Q: How does a nanobody grip a site where a few hydrophobic side chains lie among charged and polar ones? The target is the DNA primase/nucleoside triphosphatase C-terminal domain-containing protein of Phytophthora parasitica.

Target: MTTASNEGIVNYVNELKESGLNGIVHTESQGQYRVERDIMYQHYQRWCETAGEVPDKRSKFCEKLSKLDKRITFKRYKESGATPYGFFFPIDFNQV

Starting nanobody: DVQLVESGGGLVQAGGSLGLSCAASGTISSVNIAGWYRQAPGKQREMVATSFSTGDTEYADSAKGRFTISRDNAKNTVYLQMNSLKPEDTAVYYCNYLLLDSSNRYRFYWGQGTQVTVSS

The two are predicted to dock like this:
Amino acid sequence: MTTASNEGIVNYVNELKESGLNGIVHTESQGQYRVERDIMYQHYQRWCETAGEVPDKRSKFCEKLSKLDKRITFKRYKESGATPYGFFFPIDFNQV
Amino acid sequence: DVQLVESGGGLVQAGGSLGLSCAASGTISSVNIAGWYRQAPGKQREMVATSFSTGDTEYADSAKGRFTISRDNAKNTVYLQMNSLKPEDTAVYYCNYLLLDSSNRYRFYWGQGTQVTVSS
């Protein structure tokens, strides 16, 4: 069986559902938690290292994470004159 | 417990067609991802087709234009229609589902496989 990167990302999402965003720098705004793209990807990479997983490239990770759980969105947002990318989670992400 | 059961495999002549199905037994959550993989002797298992709950599909290059994945969510069944079969399509075909388990965690579930043999 090919150990597809989908299993690694699925396990990572399960960790997020259990632990929330503990240990991940995030901002709460308008009923959502926001994590900047590179902060999210770096946390994912460190998790993969600990879990013995091979991480996807950043672009593939960003594509897959939002397709795995429709409540996770990936979009630009405004911050101090810039429009970085971020992942947005509902506050109740670990309740469903 | 969730069990996936593939059916529709068999022996077919090159150029022919087969339809595979994969049904989940038991009470299950909404199927997030359903897919078909195959493994030929001496080779690694490879993705053939994937159906996302968003309606998006993905195919291996070797399957594009010949294979079609579809699903009936009401029956918790995923299908693979295989046309223009070639001897190199010979393999054991496995379905998989991504489901929420009783602890609200995403998990992959796999079927036991169904043999497809394409004679020249």
């Amino acid at each position: 069986m090919t150990t597809a990167s989908n299993e690694g990302i699925v396990n990572y999402v399960n960790e997020l559902k259990e632990s929330g965003l503990n240990g991940i720098v995030h901002t709460e705004s308008q009923g959502q938690y926001r994590v900047e793209r590179d902060i999210m990807y770096q946390h994912y990479q460190r998790w993969c290292e600990t879990a013995g997983e091979v991480p996807d490239k950043r672009s593939k990770f960003c594509e897959k994470l939002s397709k795995l759980d429709k409540r996770i969105t990936f979009k630009r947002y405004k911050e101090s004159g810039a429009t970085p990318y971020g992942f947005f989670f509902p506050i109740d992400f670990n309740q469903v | 417990d969730v069990q996936l059961v593939e059916s529709g495999g068999g022996l077919v002549q090159a150029g022919g067609s087969l339809g595979l199905s994969c049904a989940a037994s038991g009470t299950i959550s909404s199927v997030n991802i359903a897919g078909w993989y195959r493994q030929a002797p001496g080779k690694q298992r490879e993705m053939v087709a994937t159906s996302f709950s968003t309606g998006d599909t993905e195919y291996a290059d070797s399957a594009k234009g010949r294979f079609t994945i579809s699903r009936d969510n009401a029956k918790n069944t995923v299908y693979l229609q295989m046309n223009s079969l070639k001897p190199e399509d010979t393999a054991v075909y496995y379905c998989n589902y991504l489901l929420l388990d009783s602890s609200n965690r995403y998990r992959f579930y796999w079927g036991q496989g169904t043999q497809v043999t394409v004679s020249s």

A: It has to cover the greasy patches while giving nearby polar groups partners to replace the water they lose. All structures and outcomes here are predictions, with no measurements behind them. Numbering runs sequentially along each chain, not by an antibody scheme. Each candidate is compared with the reference, the best design so far.

Q: Does Y106→I, in the nanobody's CDR3, make a better binder?

A: No, it is predicted to be poorer. The tyrosine lies against target V13 and K17, hydrogen-bonds to D69, and bonds to N14 through its backbone. Isoleucine lacks both ring and hydroxyl, which may explain why this candidate has no reliable pose.

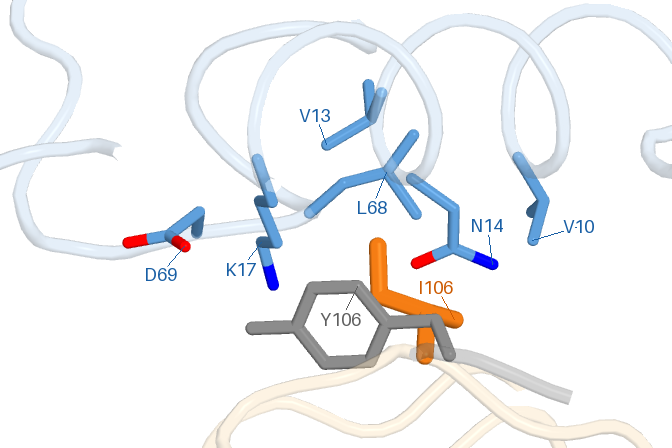
Y106→I near target V13, K17 and D69, with the old side chain gray, the new one orange and target residues blue. In every panel, a dashed line is a polar contact in that particular model; the text goes by what most predictions agree on, which may be fewer bonds.

Q: Does S103→N/F108→L reduce affinity?

A: Yes, predicted affinity decreases, and the binding geometry becomes uncertain. In CDR3, S103 has no steady contact, whereas F108 rests on target N6, E7 and V10. Losing that broad ring is the likelier cause, though this pair cannot separate the two changes.

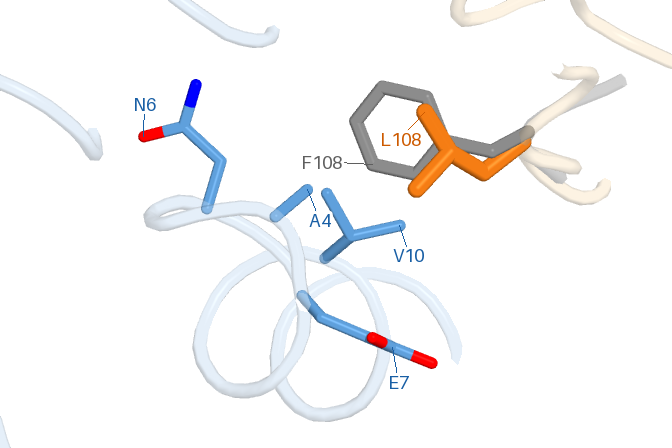
F108→L beside target N6, E7 and V10.

Q: Is L100→F worth making?

A: Probably not; binding is predicted to fall. This CDR3 leucine only grazes target K17. A bulkier ring might disturb the loop, but there is no dependable pose to show it.

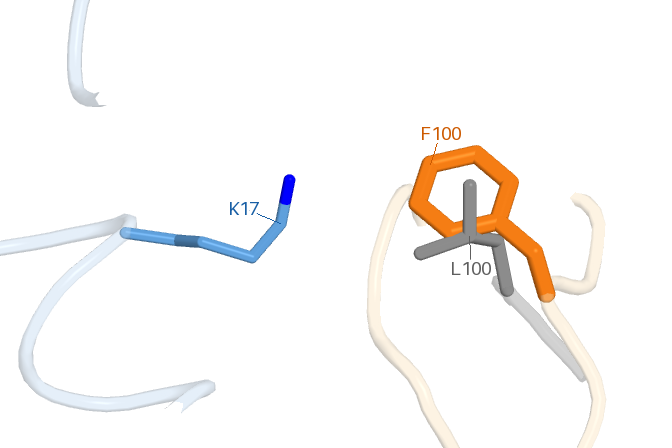
L100→F beside target K17.

Q: Does Y106→F/F108→L improve or spoil binding?

A: It is expected to spoil it, leaving no trustworthy pose. Phenylalanine at binder position 106 lacks the hydroxyl for bonding to target D69, and leucine at 108 offers less surface to target N6, E7 and V10. Either loss could matter.

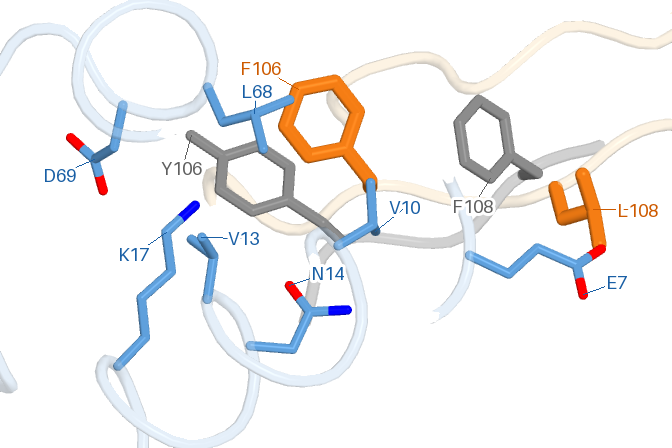
Y106→F/F108→L among target E7, V10, V13, K17 and D69.

Q: Does D56→G/N104→S beat the reference?

A: No, it is modelled as a poorer binder, with its placement unresolved. Glycine removes the CDR2 carboxylate that pairs with target K67 and may loosen the loop. N104, in CDR3, only brushes target K17 and V96, but its change cannot be ruled out as a cause.

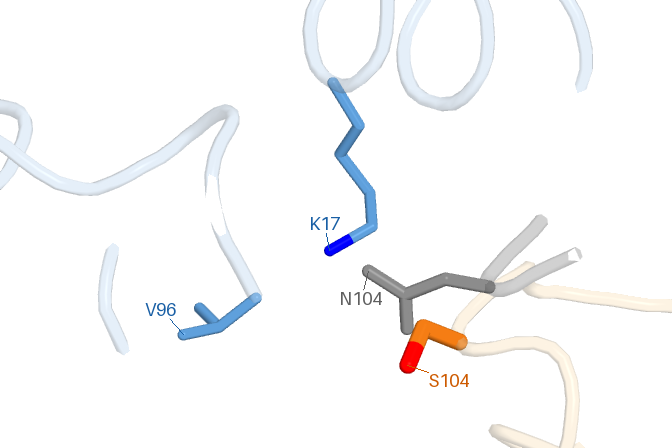
N104→S near target K17 and V96.

Q: Does S53→P/Y106→K lower affinity?

A: Yes, computed affinity drops sharply, and no convincing pose emerges. Lysine replaces the binder's ring with a positive charge that target K17 could repel. S53 scarcely reaches target K70, but proline could also distort CDR2.

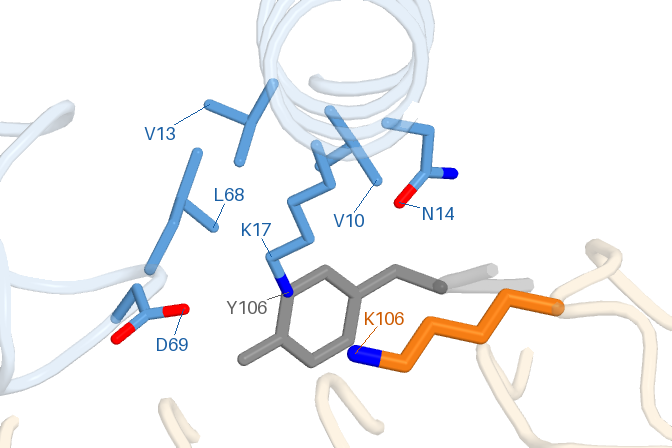
Y106→K near target V13, K17 and D69.

Q: What about N32→S, in CDR1? Worth it?

A: Probably, yes. A gain is predicted, and this becomes the reference. Both residues hydrogen-bond to the backbone of target L68, but the nanobody shifts. Its Y37 and E58 now bond to the backbone of target T3 and M1 respectively, and its F52 meets M1, while its F108 leaves target E7. The gain may come from this repositioning.

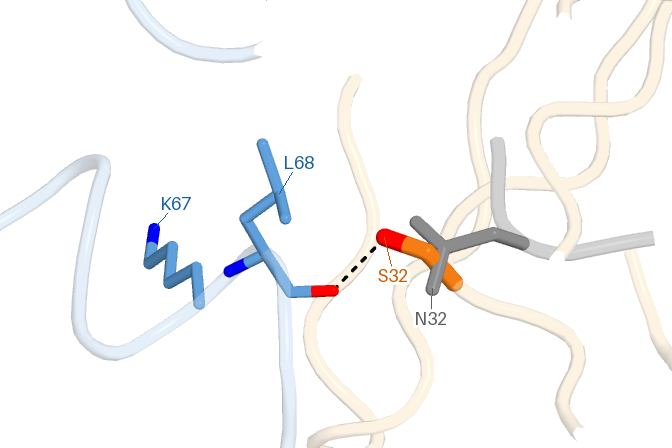
N32→S beside target K67 and L68.

Q: Does T54→D/R107→V help or harm?

A: It is predicted to help, and both changes carry forward. In CDR2, aspartate keeps threonine's packing against target K67 and adds a salt bridge to it. CDR3 position 107 has no steady contact either way. The pose moves again: binder I33, F52 and D56 settle against target L68, K64 and K67 respectively, and the recently gained M1 and T3 contacts disappear. Charge pairing is a plausible contributor, though neither change is tested alone.

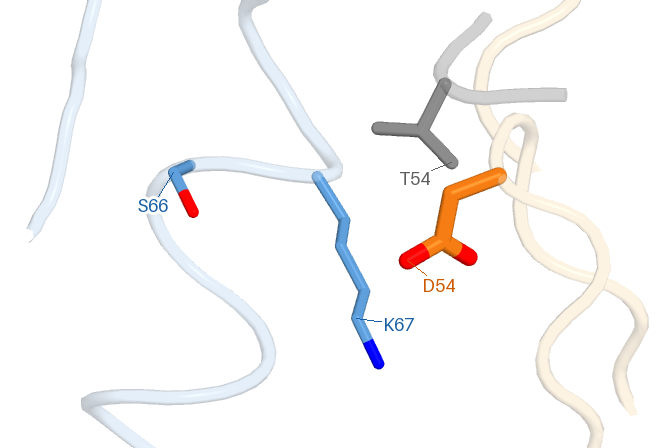
T54→D beside target S66 and K67.

Q: Is the binder better with the reversal S32→N?

A: No, the two are predicted to be on par, so serine stays. The bond to target L68's backbone persists, and binder E58 gains a salt bridge to target K60. Serine's earlier advantage seems to depend on the surrounding sequence.

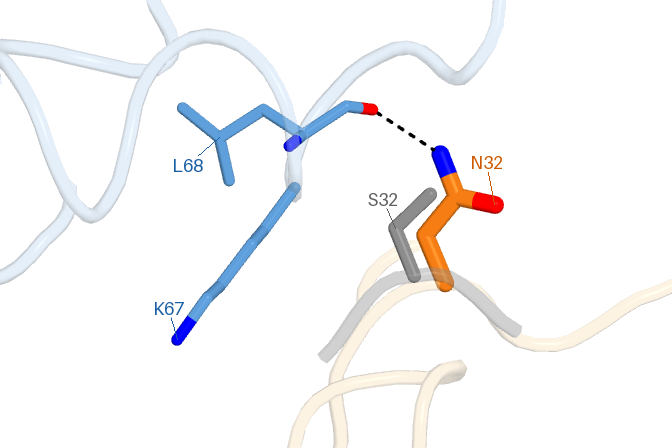
S32→N beside target K67 and L68.

Q: Does E58→Y/F108→Q reduce affinity?

A: No, predicted affinity rises greatly, making this the reference. Glutamine keeps phenylalanine's packing on target N6, E7 and V10 while hydrogen-bonding to E7's side chain and backbone. Its own backbone bonds to target S5 and N6. In CDR2, position 58 trades a salt bridge with target K64 for a hydrogen bond to E63 and packing on E63 and K67.

As the pose shifts, framework L4 engages target T2 and framework Y37 bonds to target E7, while binder D54 loses target K67 and binder F52 leaves target K64. An amide seems well suited to this polar stretch, but the gain belongs to the pair.

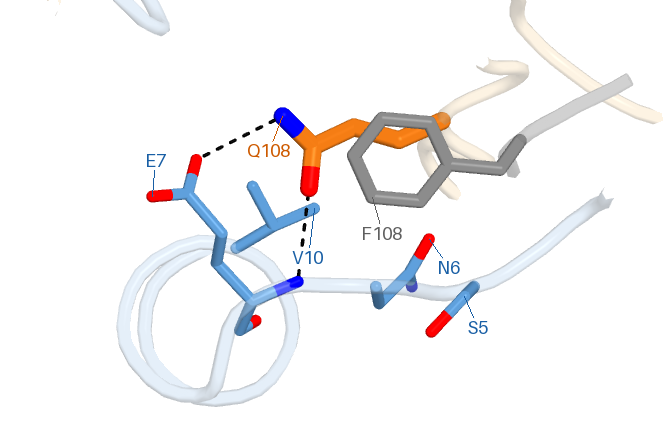
F108→Q among target S5, N6, E7 and V10.

Q: Is S103→N worthwhile alone?

A: Not for binding; no change is expected, and the reference stands. Neither residue holds a steady target contact. That points toward F108→L as the trouble in their earlier pairing, although the background now differs.

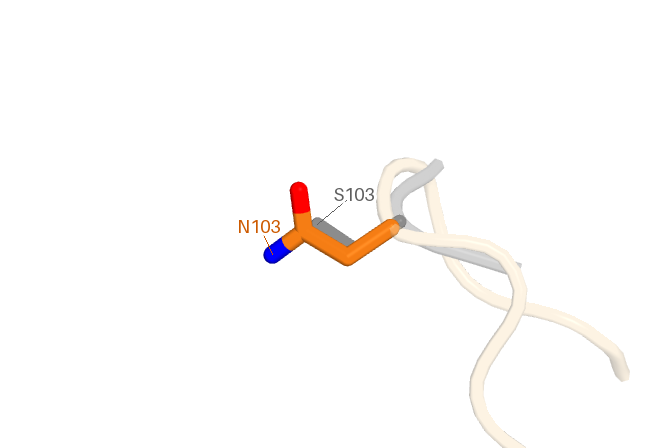
S103→N, with no target residue close enough to draw.

Q: Does F52→Y, in CDR2, improve or spoil binding?

A: Neither, by the prediction, so phenylalanine stays. Tyrosine keeps the packing on target K67 and K70 and adds a hydrogen bond to K67's backbone. However, binder Y58 stops packing on target E63, and framework W110 loses a backbone bond to target T3. These effects may cancel.

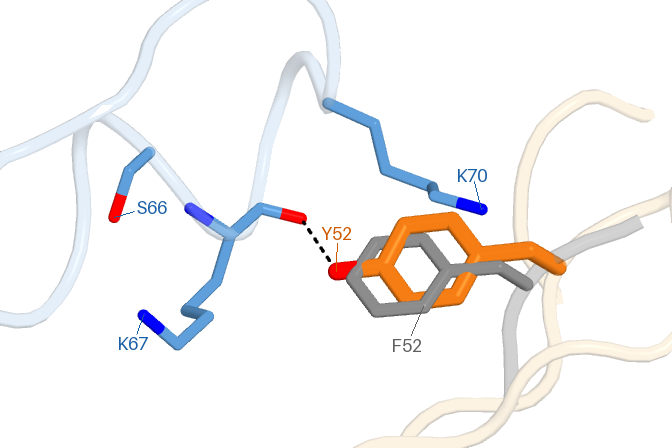
F52→Y near target S66, K67 and K70.

Q: Does L100→Q give a better binder?

A: No, a far poorer one is predicted, with no reliable pose. Leucine's glancing contact with target K17 doesn't explain so large a loss. Since phenylalanine also fares worse, leucine's particular shape and hydrophobicity may support CDR3.

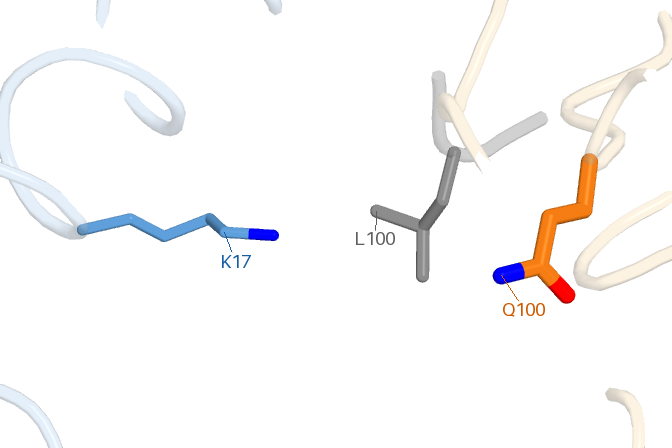
L100→Q near target K17, with the candidate laid onto the reference's pose.

Q: Does Y58→D/Q108→F weaken binding?

A: Yes, modelled affinity falls steeply. Phenylalanine still covers target N6, E7 and V10, but glutamine's hydrogen bonds vanish. Aspartate pairs with target K60 in place of tyrosine's contacts with E63 and K67. The nanobody shifts, losing its L4 contacts with target T2 and its Y37 bond to target E7. New contacts with target N6, K64 and L68 apparently don't compensate. Again, the two positions change together.

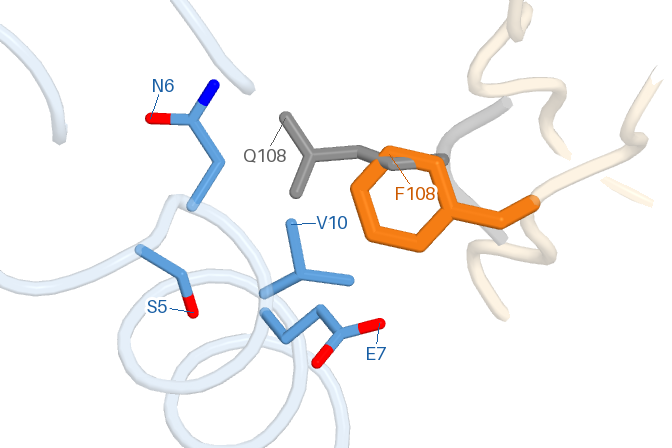
Q108→F among target S5, N6, E7 and V10.

Q: Is F52→H worth making?

A: Probably, yes; binding is predicted to rise, and this becomes the reference. Histidine stays against target K67 and bonds to its backbone, but gives up packing on K70. Binder Y58 now packs on and bonds to target K70, dropping its bond to E63. Binder L98 reaches target L68, while binder Y37 loses target E7. Tyrosine at 52 makes the same backbone bond without a gain, so the smaller ring may help by letting its neighbours rearrange.

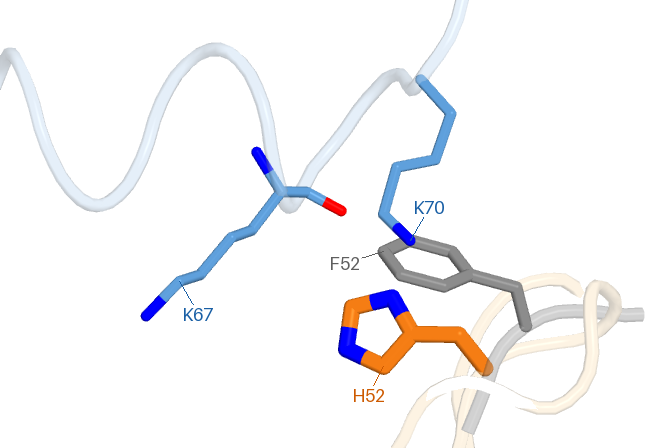
F52→H beside target K67 and K70.

Q: Does Y106→L/Y109→H help or hurt?

A: It is predicted to hurt badly, leaving no credible pose. In the reference, binder Y106 lies against target V13, K17, L68 and D69 and bonds to D69, while its CDR3 neighbour Y109 covers target T2 and A4. Leucine cannot supply that side-chain bond, and histidine offers a smaller ring. Both may contribute.

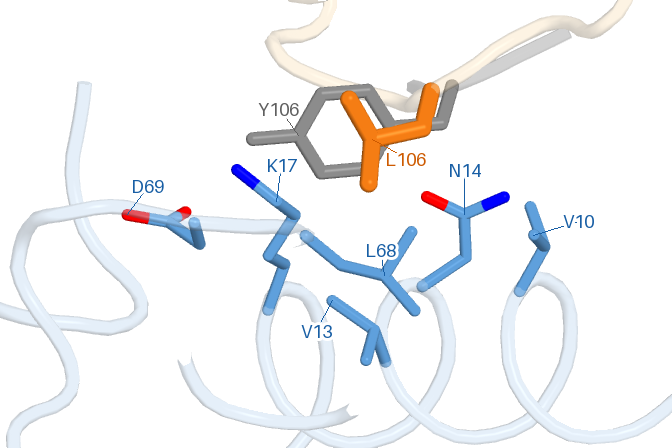
Y106→L among target V13, K17, L68 and D69.

Q: Which design comes out best overall?

A: The one carrying N32→S/F52→H/T54→D/E58→Y/R107→V/F108→Q. It is predicted to bind far better than the start, with a confidently modelled interface.

Its sequence: DVQLVESGGGLVQAGGSLGLSCAASGTISSVSIAGWYRQAPGKQREMVATSHSDGDTYYADSAKGRFTISRDNAKNTVYLQMNSLKPEDTAVYYCNYLLLDSSNRYVQYWGQGTQVTVSS

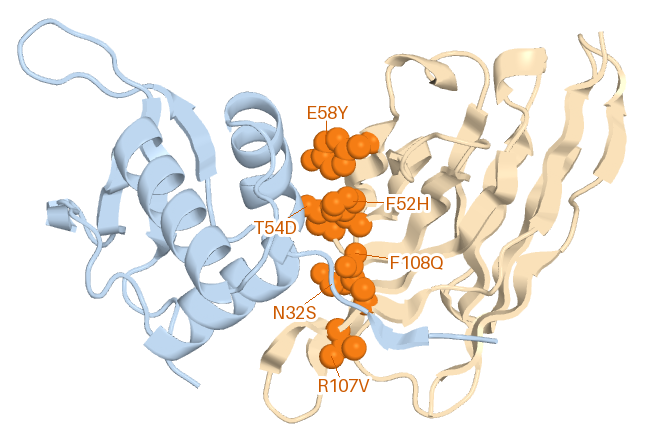
The whole final complex, with the target pale blue, the binder pale orange and side chains that differ from the start as orange spheres.

Q: What does this target want from a binder?

A: The predictions favor a CDR3 that combines packing with hydrogen bonds: tyrosine at 106 between target V13, K17, L68 and D69, and glutamine at 108 along target S5 to E7, a choice supported together with tyrosine at 58. Binder L98 covers target V10 and L68, while binder L4, Y109, W110 and Q112 hold the target's N-terminal stretch.

In CDR2, they favor histidine at 52 and tyrosine at 58 against target K67, with binder Y58, D54 and D56 engaging target K70.

They disfavor replacing binder L100 with phenylalanine or glutamine, despite its slight contact. Every candidate that loses Y106 or puts leucine at 108 is also predicted to bind worse. An added hydrogen bond alone promises no gain, because contacts elsewhere can be lost as it forms.